# Shaping a minibinder to fit a polar surface

A surface of loops and strands bearing acids, amides and hydroxyls poses a chemical problem: water already satisfies these groups, so a binder must replace the hydrogen bonds it displaces. Here that surface belongs to a dinitrogenase iron-molybdenum cofactor biosynthesis domain-containing protein, and its partner is a helical minibinder of 64 residues. All structures and changes in binding are computed predictions, unconfirmed by measurement.

Target sequence: MKVAVTTSGEDLSGPVEPHFGRCPCFIVVDLETMEFEIIQNTAVSSAHGAGIAAAQLVASRGVKAVLTGNVGPNAYSALSSSGIKIVTGVSGIVEDAVRRFSSGELQSVSGPTVGGHFGTGRRGRGGGRRQGF

Starting binder: SEEAYEPFERVMDNAVRYYFKLKEKVKRGEVSESRLKSQLNQIIELVKQEPELFEEYLRRKAQQ

Each design adds mutations to the best binder so far, called the parent.

## The helices and the target's loops

Q: Binder Phe8 grazes target Val44 and Ser45, while binder Val11 rests against target Pro24 and Val44. Is the F8I/V11L design predicted to bind less well than the parent?

A: Yes, far less well, so the parent stays. No reliable bound arrangement emerges. Leucine may crowd a space that fits valine, but losing the phenylalanine ring could also matter.

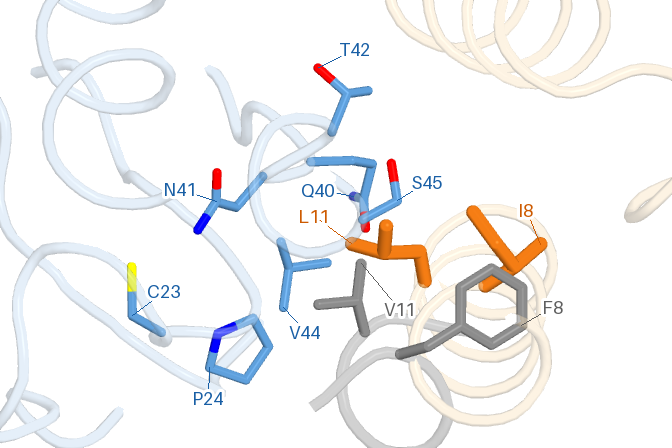
F8I/V11L, with old side chains in gray, new ones in orange, and target residues including Pro24, Val44 and Ser45 in blue. The close-ups each come from a single predicted structure, whose polar contacts are dashed; the text counts only contacts that most of the models share.

Q: Binder Glu3 brushes target Arg22, and binder Gln49 just reaches target Thr42 and Ala43. Is E3Q/Q49I predicted to improve on the parent?

A: No, it is roughly equal and is not kept. Gln3 has no lasting target contact, while Ile49 leans on target Thr42. A small loss and a small gain may cancel.

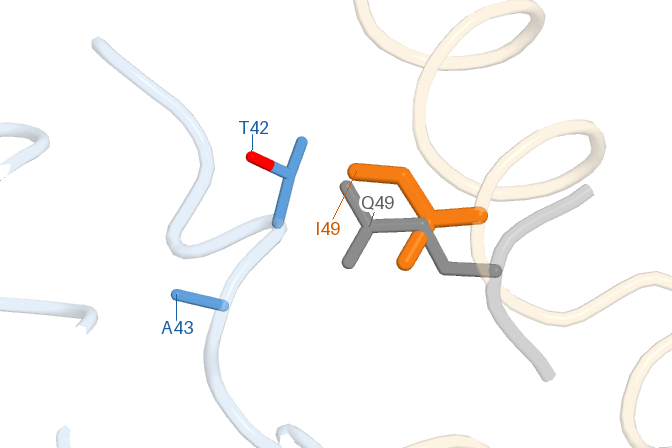
Q49I beside target Thr42 and Ala43.

Q: In the binder's first helix, Asn14 hydrogen-bonds to the backbone of target Ser8 and lies against Pro24. Does N14H make this a better binder in the prediction?

A: Yes, a far better one, and it becomes the parent. His14 nestles against target Ser8 and Cys25, and hydrogen-bonds to Gln40 and the Gly9 backbone. The ring probably suits this spot because it combines a flat packing surface with nitrogens that can link a loop to a strand.

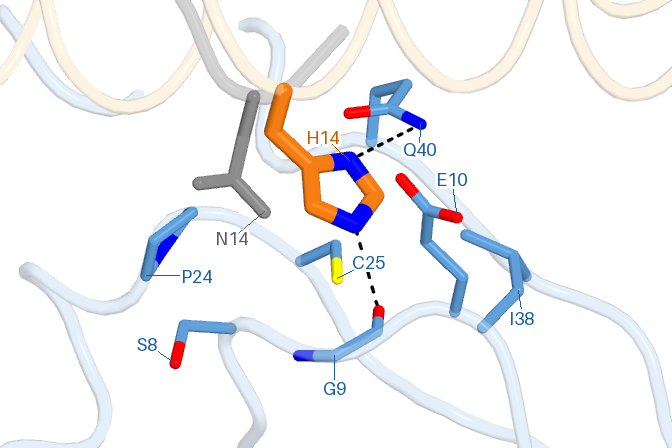
N14H among target Ser8, Gly9, Pro24, Cys25 and Gln40.

Q: Binder Ala15 sits against target Gln40, and binder Lys21 forms salt bridges with target Glu10 and Asp11. If the binder carried A15N/K21R, would its predicted binding get stronger?

A: No, it would weaken sharply, so the parent stands. The binder cannot be placed with confidence. Position 15 may lack room for asparagine, though the bulkier charged tip of arginine could share the blame.

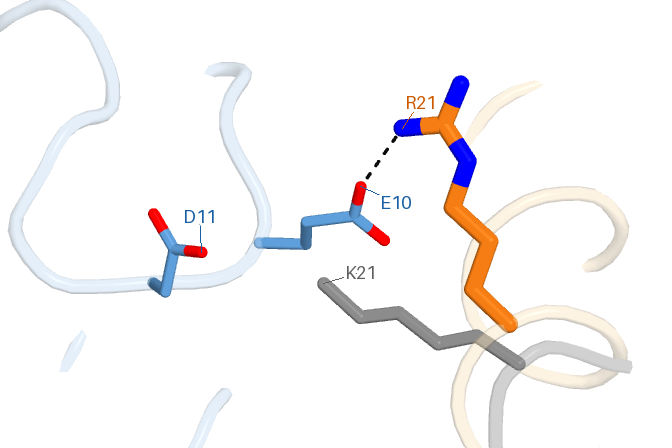
K21R near target Glu10 and Asp11.

Q: At the end of the binder's second helix, Gln49 skims target Thr42 and Ala43, and the adjoining loop's Glu50 lies against target Ser45. Is Q49N/E50T expected to bind less well than the parent?

A: No, it is predicted to bind better, and both mutations carry forward. Asn49 hydrogen-bonds to the backbone of target Thr42, while Thr50 keeps the contact with target Ser45. The shorter amide may line up better with that backbone, although removing the neighboring charge could also help.

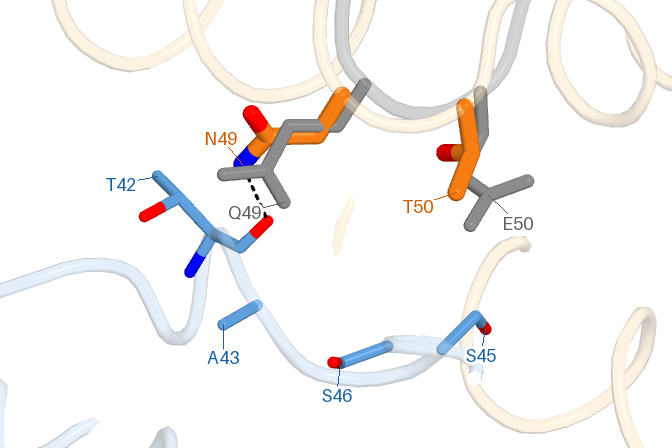
Q49N/E50T alongside target Thr42, Ala43 and Ser45.

## Around target Glu10 and Gln40

Q: Binder Tyr18 lies across target Glu10 and Ile38, and binder Thr50 meets target Ser45. Would you expect Y18R/T50N to be an improvement?

A: No, the prediction is about level, and the parent remains. Arg18 keeps the tyrosine's partners and adds a salt bridge to target Glu10, while Asn50 hydrogen-bonds to the backbone of target Val44. Binder Lys21 stops packing against Glu10, so the positive side chains may be competing for the same acid.

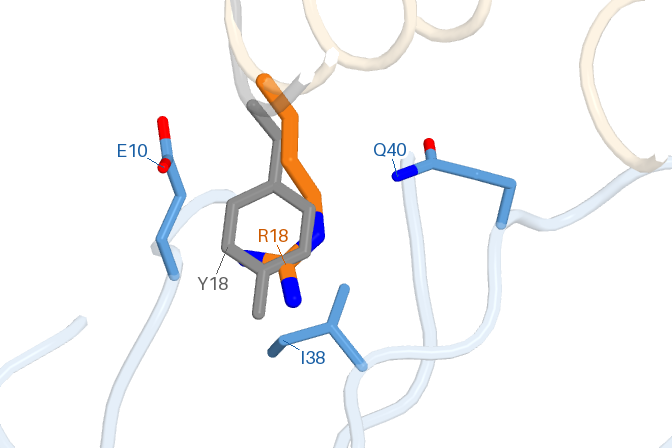
Y18R with target Glu10, Ile38 and Gln40.

Q: Binder His14 touches target Ser8, Gly9, Pro24, Cys25 and Gln40, and binder Gln39, in the second helix, also rests on Gln40. Does H14N/Q39Y give a better predicted binder?

A: No, a far worse one, which is discarded. There is no dependable model of the complex. Giving up the histidine is a likely cost, given its earlier effect, and the bulky tyrosine may add to it.

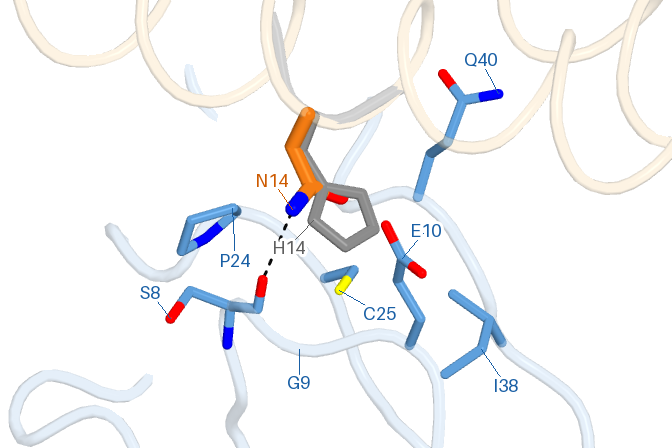
H14N near target Ser8, Gly9, Cys25 and Gln40.

Q: Binder Gln42 lies against target Gln40 and hydrogen-bonds to its backbone, while binder His14 bonds to its side chain. With H14N/Q42L, would modelled binding strengthen?

A: No, it would weaken greatly, and the parent is retained. Again no trustworthy placement appears. Leucine's side chain cannot make the glutamine's hydrogen bond, but its effect cannot be separated from the loss of histidine.

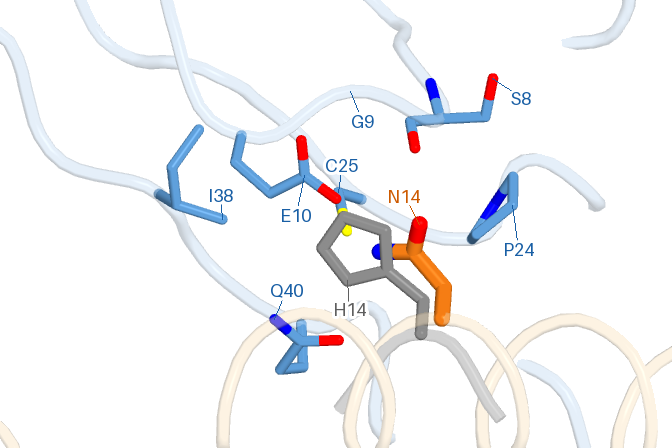
H14N facing target Ser8, Pro24, Cys25 and Gln40.

## Along the first helix, between target Arg22 and Glu10

Q: Binder Pro7 makes only glancing contact with target Arg22 and Val44, and binder Val26 has no consistent target partner. Is P7D/V26A predicted to bind less well than the parent?

A: No, better, and it becomes the parent. Asp7 lies against target Arg22 and forms a salt bridge with it, while Ala26 stays out of steady contact. Binder Glu3 now pairs with Arg22 too. Binder Gln39 trades packing for hydrogen bonds to target Gln40 and the Ile38 backbone, and binder Thr50 leaves target Ser45. Charge pairing and removing a proline from the helix are plausible causes, though V26A may contribute.

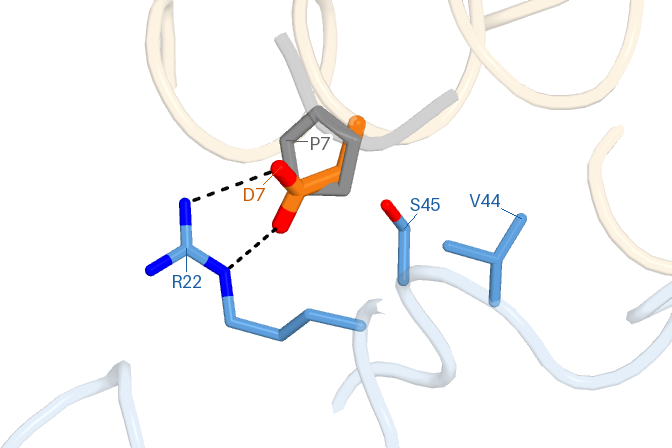
P7D beside target Arg22, Val44 and Ser45.

Q: Binder Glu3 and Asp7 both pair with the positive charge of target Arg22. Is E3G/D7H a predicted improvement?

A: No, it is a large step backward and is dropped. Gly3 hardly reaches Arg22, and His7 rests on target Arg22 and Val44 without a salt bridge. Among other shifts, the backbone hydrogen bond from binder Ala4 to target Ser45 disappears. Losing the acids probably hurts, and glycine may also loosen the helix.

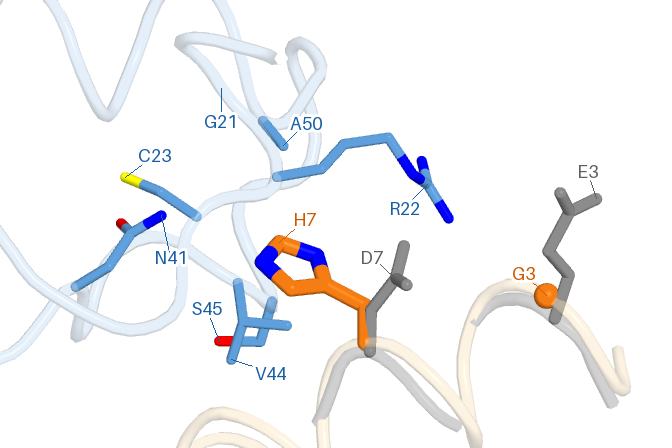
E3G/D7H near target Arg22, Val44 and Ser45.

Q: Binder Tyr18 covers target Glu10 and Ile38, and binder Lys21 forms a salt bridge with Glu10. Does Y18R/K21Q improve computed binding?

A: No, it makes it worse, so the parent stays. Arg18 retains only target Ile38, and Gln21 offers target Glu10 an uncharged hydrogen-bond partner. Binder Gln39 and Glu45 also lose their hydrogen bonds to the target. Since an earlier design tolerates Y18R, suspicion falls on the missing lysine, although that design has a different parent and companion mutation.

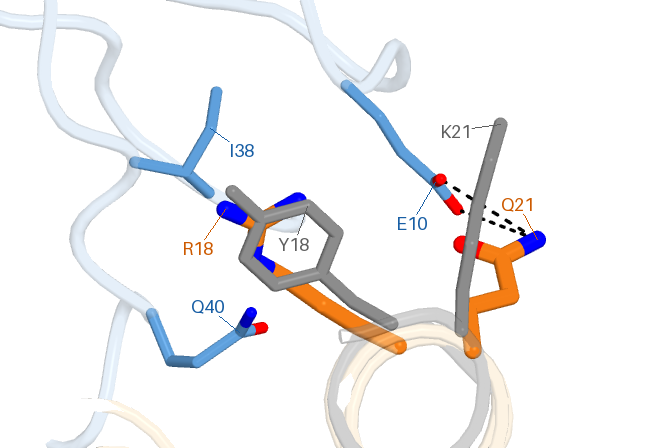
Y18R/K21Q opposite target Glu10, Ile38 and Gln40.

Q: Binder Ala4 makes a backbone hydrogen bond to target Ser45, and binder Asp7 pairs with target Arg22. If the binder carried A4E/D7E, would predicted binding get stronger?

A: No, it would be much weaker, and neither mutation is kept. Glu7 preserves the salt bridge, but Glu4 finds no stable partner, and binder Gln39 reverts from hydrogen bonding to packing. Either longer side chain might shift how the binder sits.

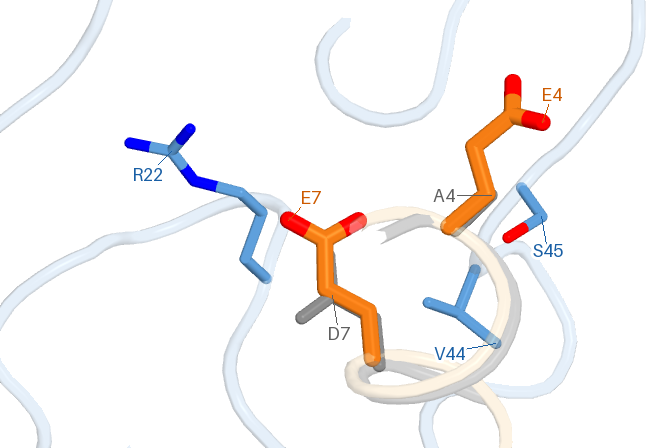
A4E/D7E with target Arg22, Val44 and Ser45.

Q: D7E alone lengthens the binder acid that rests on target Arg22 by one carbon. Is this design predicted to bind less well than the parent?

A: Yes, far less well, so Asp7 stays. Glu7 still touches Arg22 and pairs with its charge, yet binder Ala4 and Gln39 lose their hydrogen bonds to the target. The likely lesson is that reach matters as well as charge: accommodating the longer acid may pull other contacts out of line.

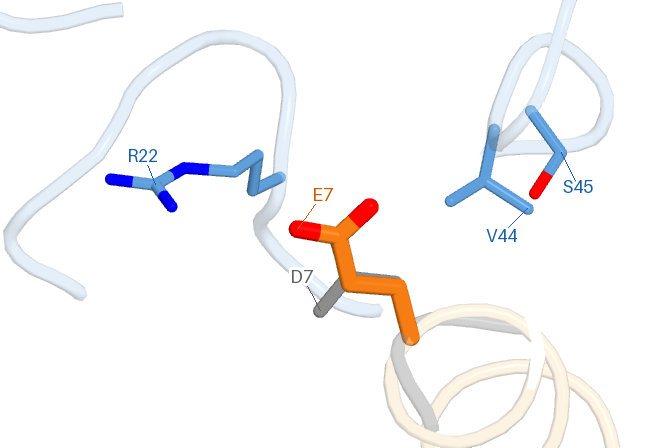
D7E beside target Arg22, Val44 and Ser45.

Q: Binder Ala4 has its backbone hydrogen bond to target Ser45, and binder Arg17 forms a salt bridge with target Glu10. Is A4E/R17N expected to improve on the parent?

A: No, it comes out about equal and is not adopted. Glu4 keeps the backbone bond and also leans on Ser45, while Asn17 hydrogen-bonds to Glu10. Both positions seem tolerant, unless their effects cancel. This fits D7E being the main burden in A4E/D7E.

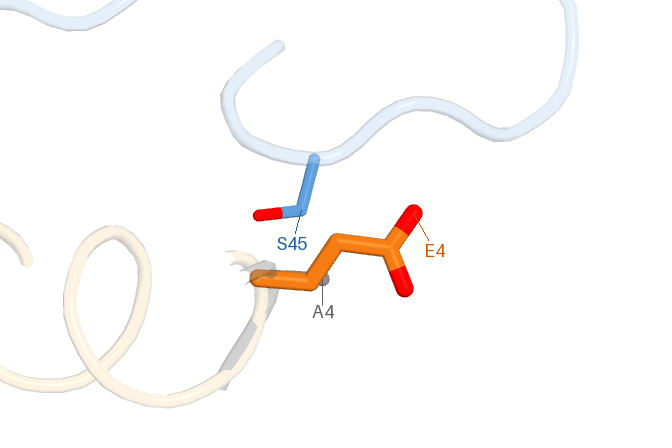
A4E next to target Ser45.

Q: Binder Asp7 engages target Arg22, and binder Tyr18 spans target Glu10 and Ile38. Does D7E/Y18L make a better binder in the model?

A: No, a much worse one, and the parent holds. Glu7 and Leu18 keep those partners, but binder Val11 loses target Asn41 and binder Gln39 again loses its hydrogen bonds. D7E alone causes a large predicted drop, so little can be inferred about leucine.

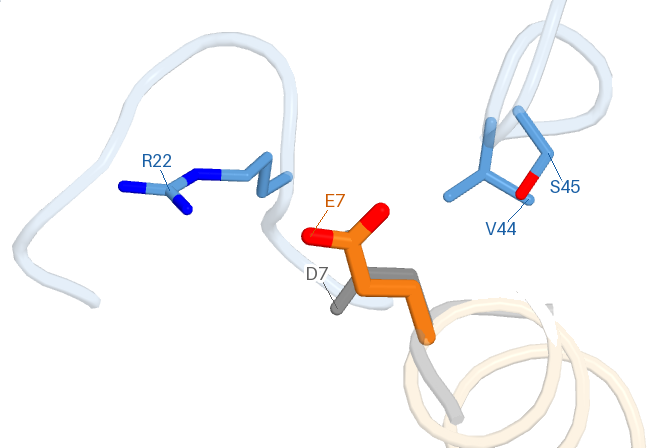
D7E facing target Arg22, Val44 and Ser45.

Q: D7W replaces the small binder acid paired with target Arg22 with a large aromatic side chain. Would computed binding get stronger?

A: No, it would weaken greatly, and the mutation is set aside. Trp7 hydrogen-bonds to the backbone of target Arg22 and spreads over that residue, Ala43, Val44 and Ala50. Some contacts appear elsewhere too, but Arg22 loses its salt bridges to the binder, binder Ala4 loses its bond to target Ser45, and binder Val11 leaves target Asn41. Broader contact apparently cannot make up for well-placed charge pairing.

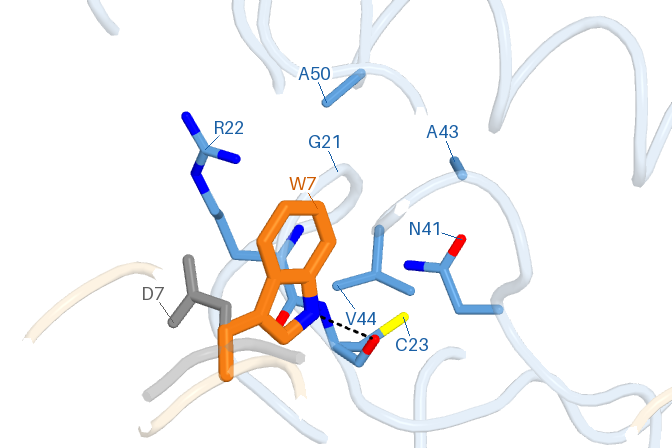
D7W among target Arg22, Ala43, Val44 and Ala50.

## The whole interface

The best design carries P7D/N14H/V26A/Q49N/E50T. It is predicted to bind far better than the starting binder, with a confidently modelled interface.

Final binder: SEEAYEDFERVMDHAVRYYFKLKEKAKRGEVSESRLKSQLNQIIELVKNTPELFEEYLRRKAQQ

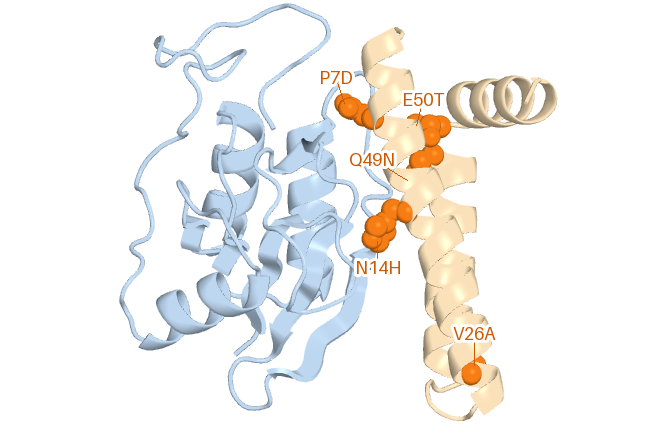
The final complex, with the target in pale blue, the binder in pale orange, and side chains that differ from the start as orange spheres.

On the binder's first helix, the predictions most clearly favor histidine at position 14 and aspartate at position 7. The histidine links the backbone of target Ser8 and Gly9 to Gln40 while resting on Pro24 and Cys25. The aspartate, joined by binder Glu3, meets target Arg22. Positive side chains answer the target's acids: binder Arg10 pairs with target Glu17, and binder Arg17 and Lys21 with target Glu10, where Arg17 appears the more replaceable.

On the second helix, the favored design uses amides to reach the target's backbone, with binder Gln39, Gln42 and Asn49 bonding to target Ile38, Gln40 and Thr42, respectively. Binder Glu45 and Leu46 add packing around Thr42.

The predictions argue against giving up His14 or replacing Asp7 with something larger, even another acid. More tentatively, since the evidence comes from paired mutations, they discourage enlarging binder Val11 or Ala15, neutralizing Lys21, or swapping Gln39 or Gln42 for a more hydrophobic residue. They favor compact packing and polar side chains whose length suits their partner as well as their chemistry does.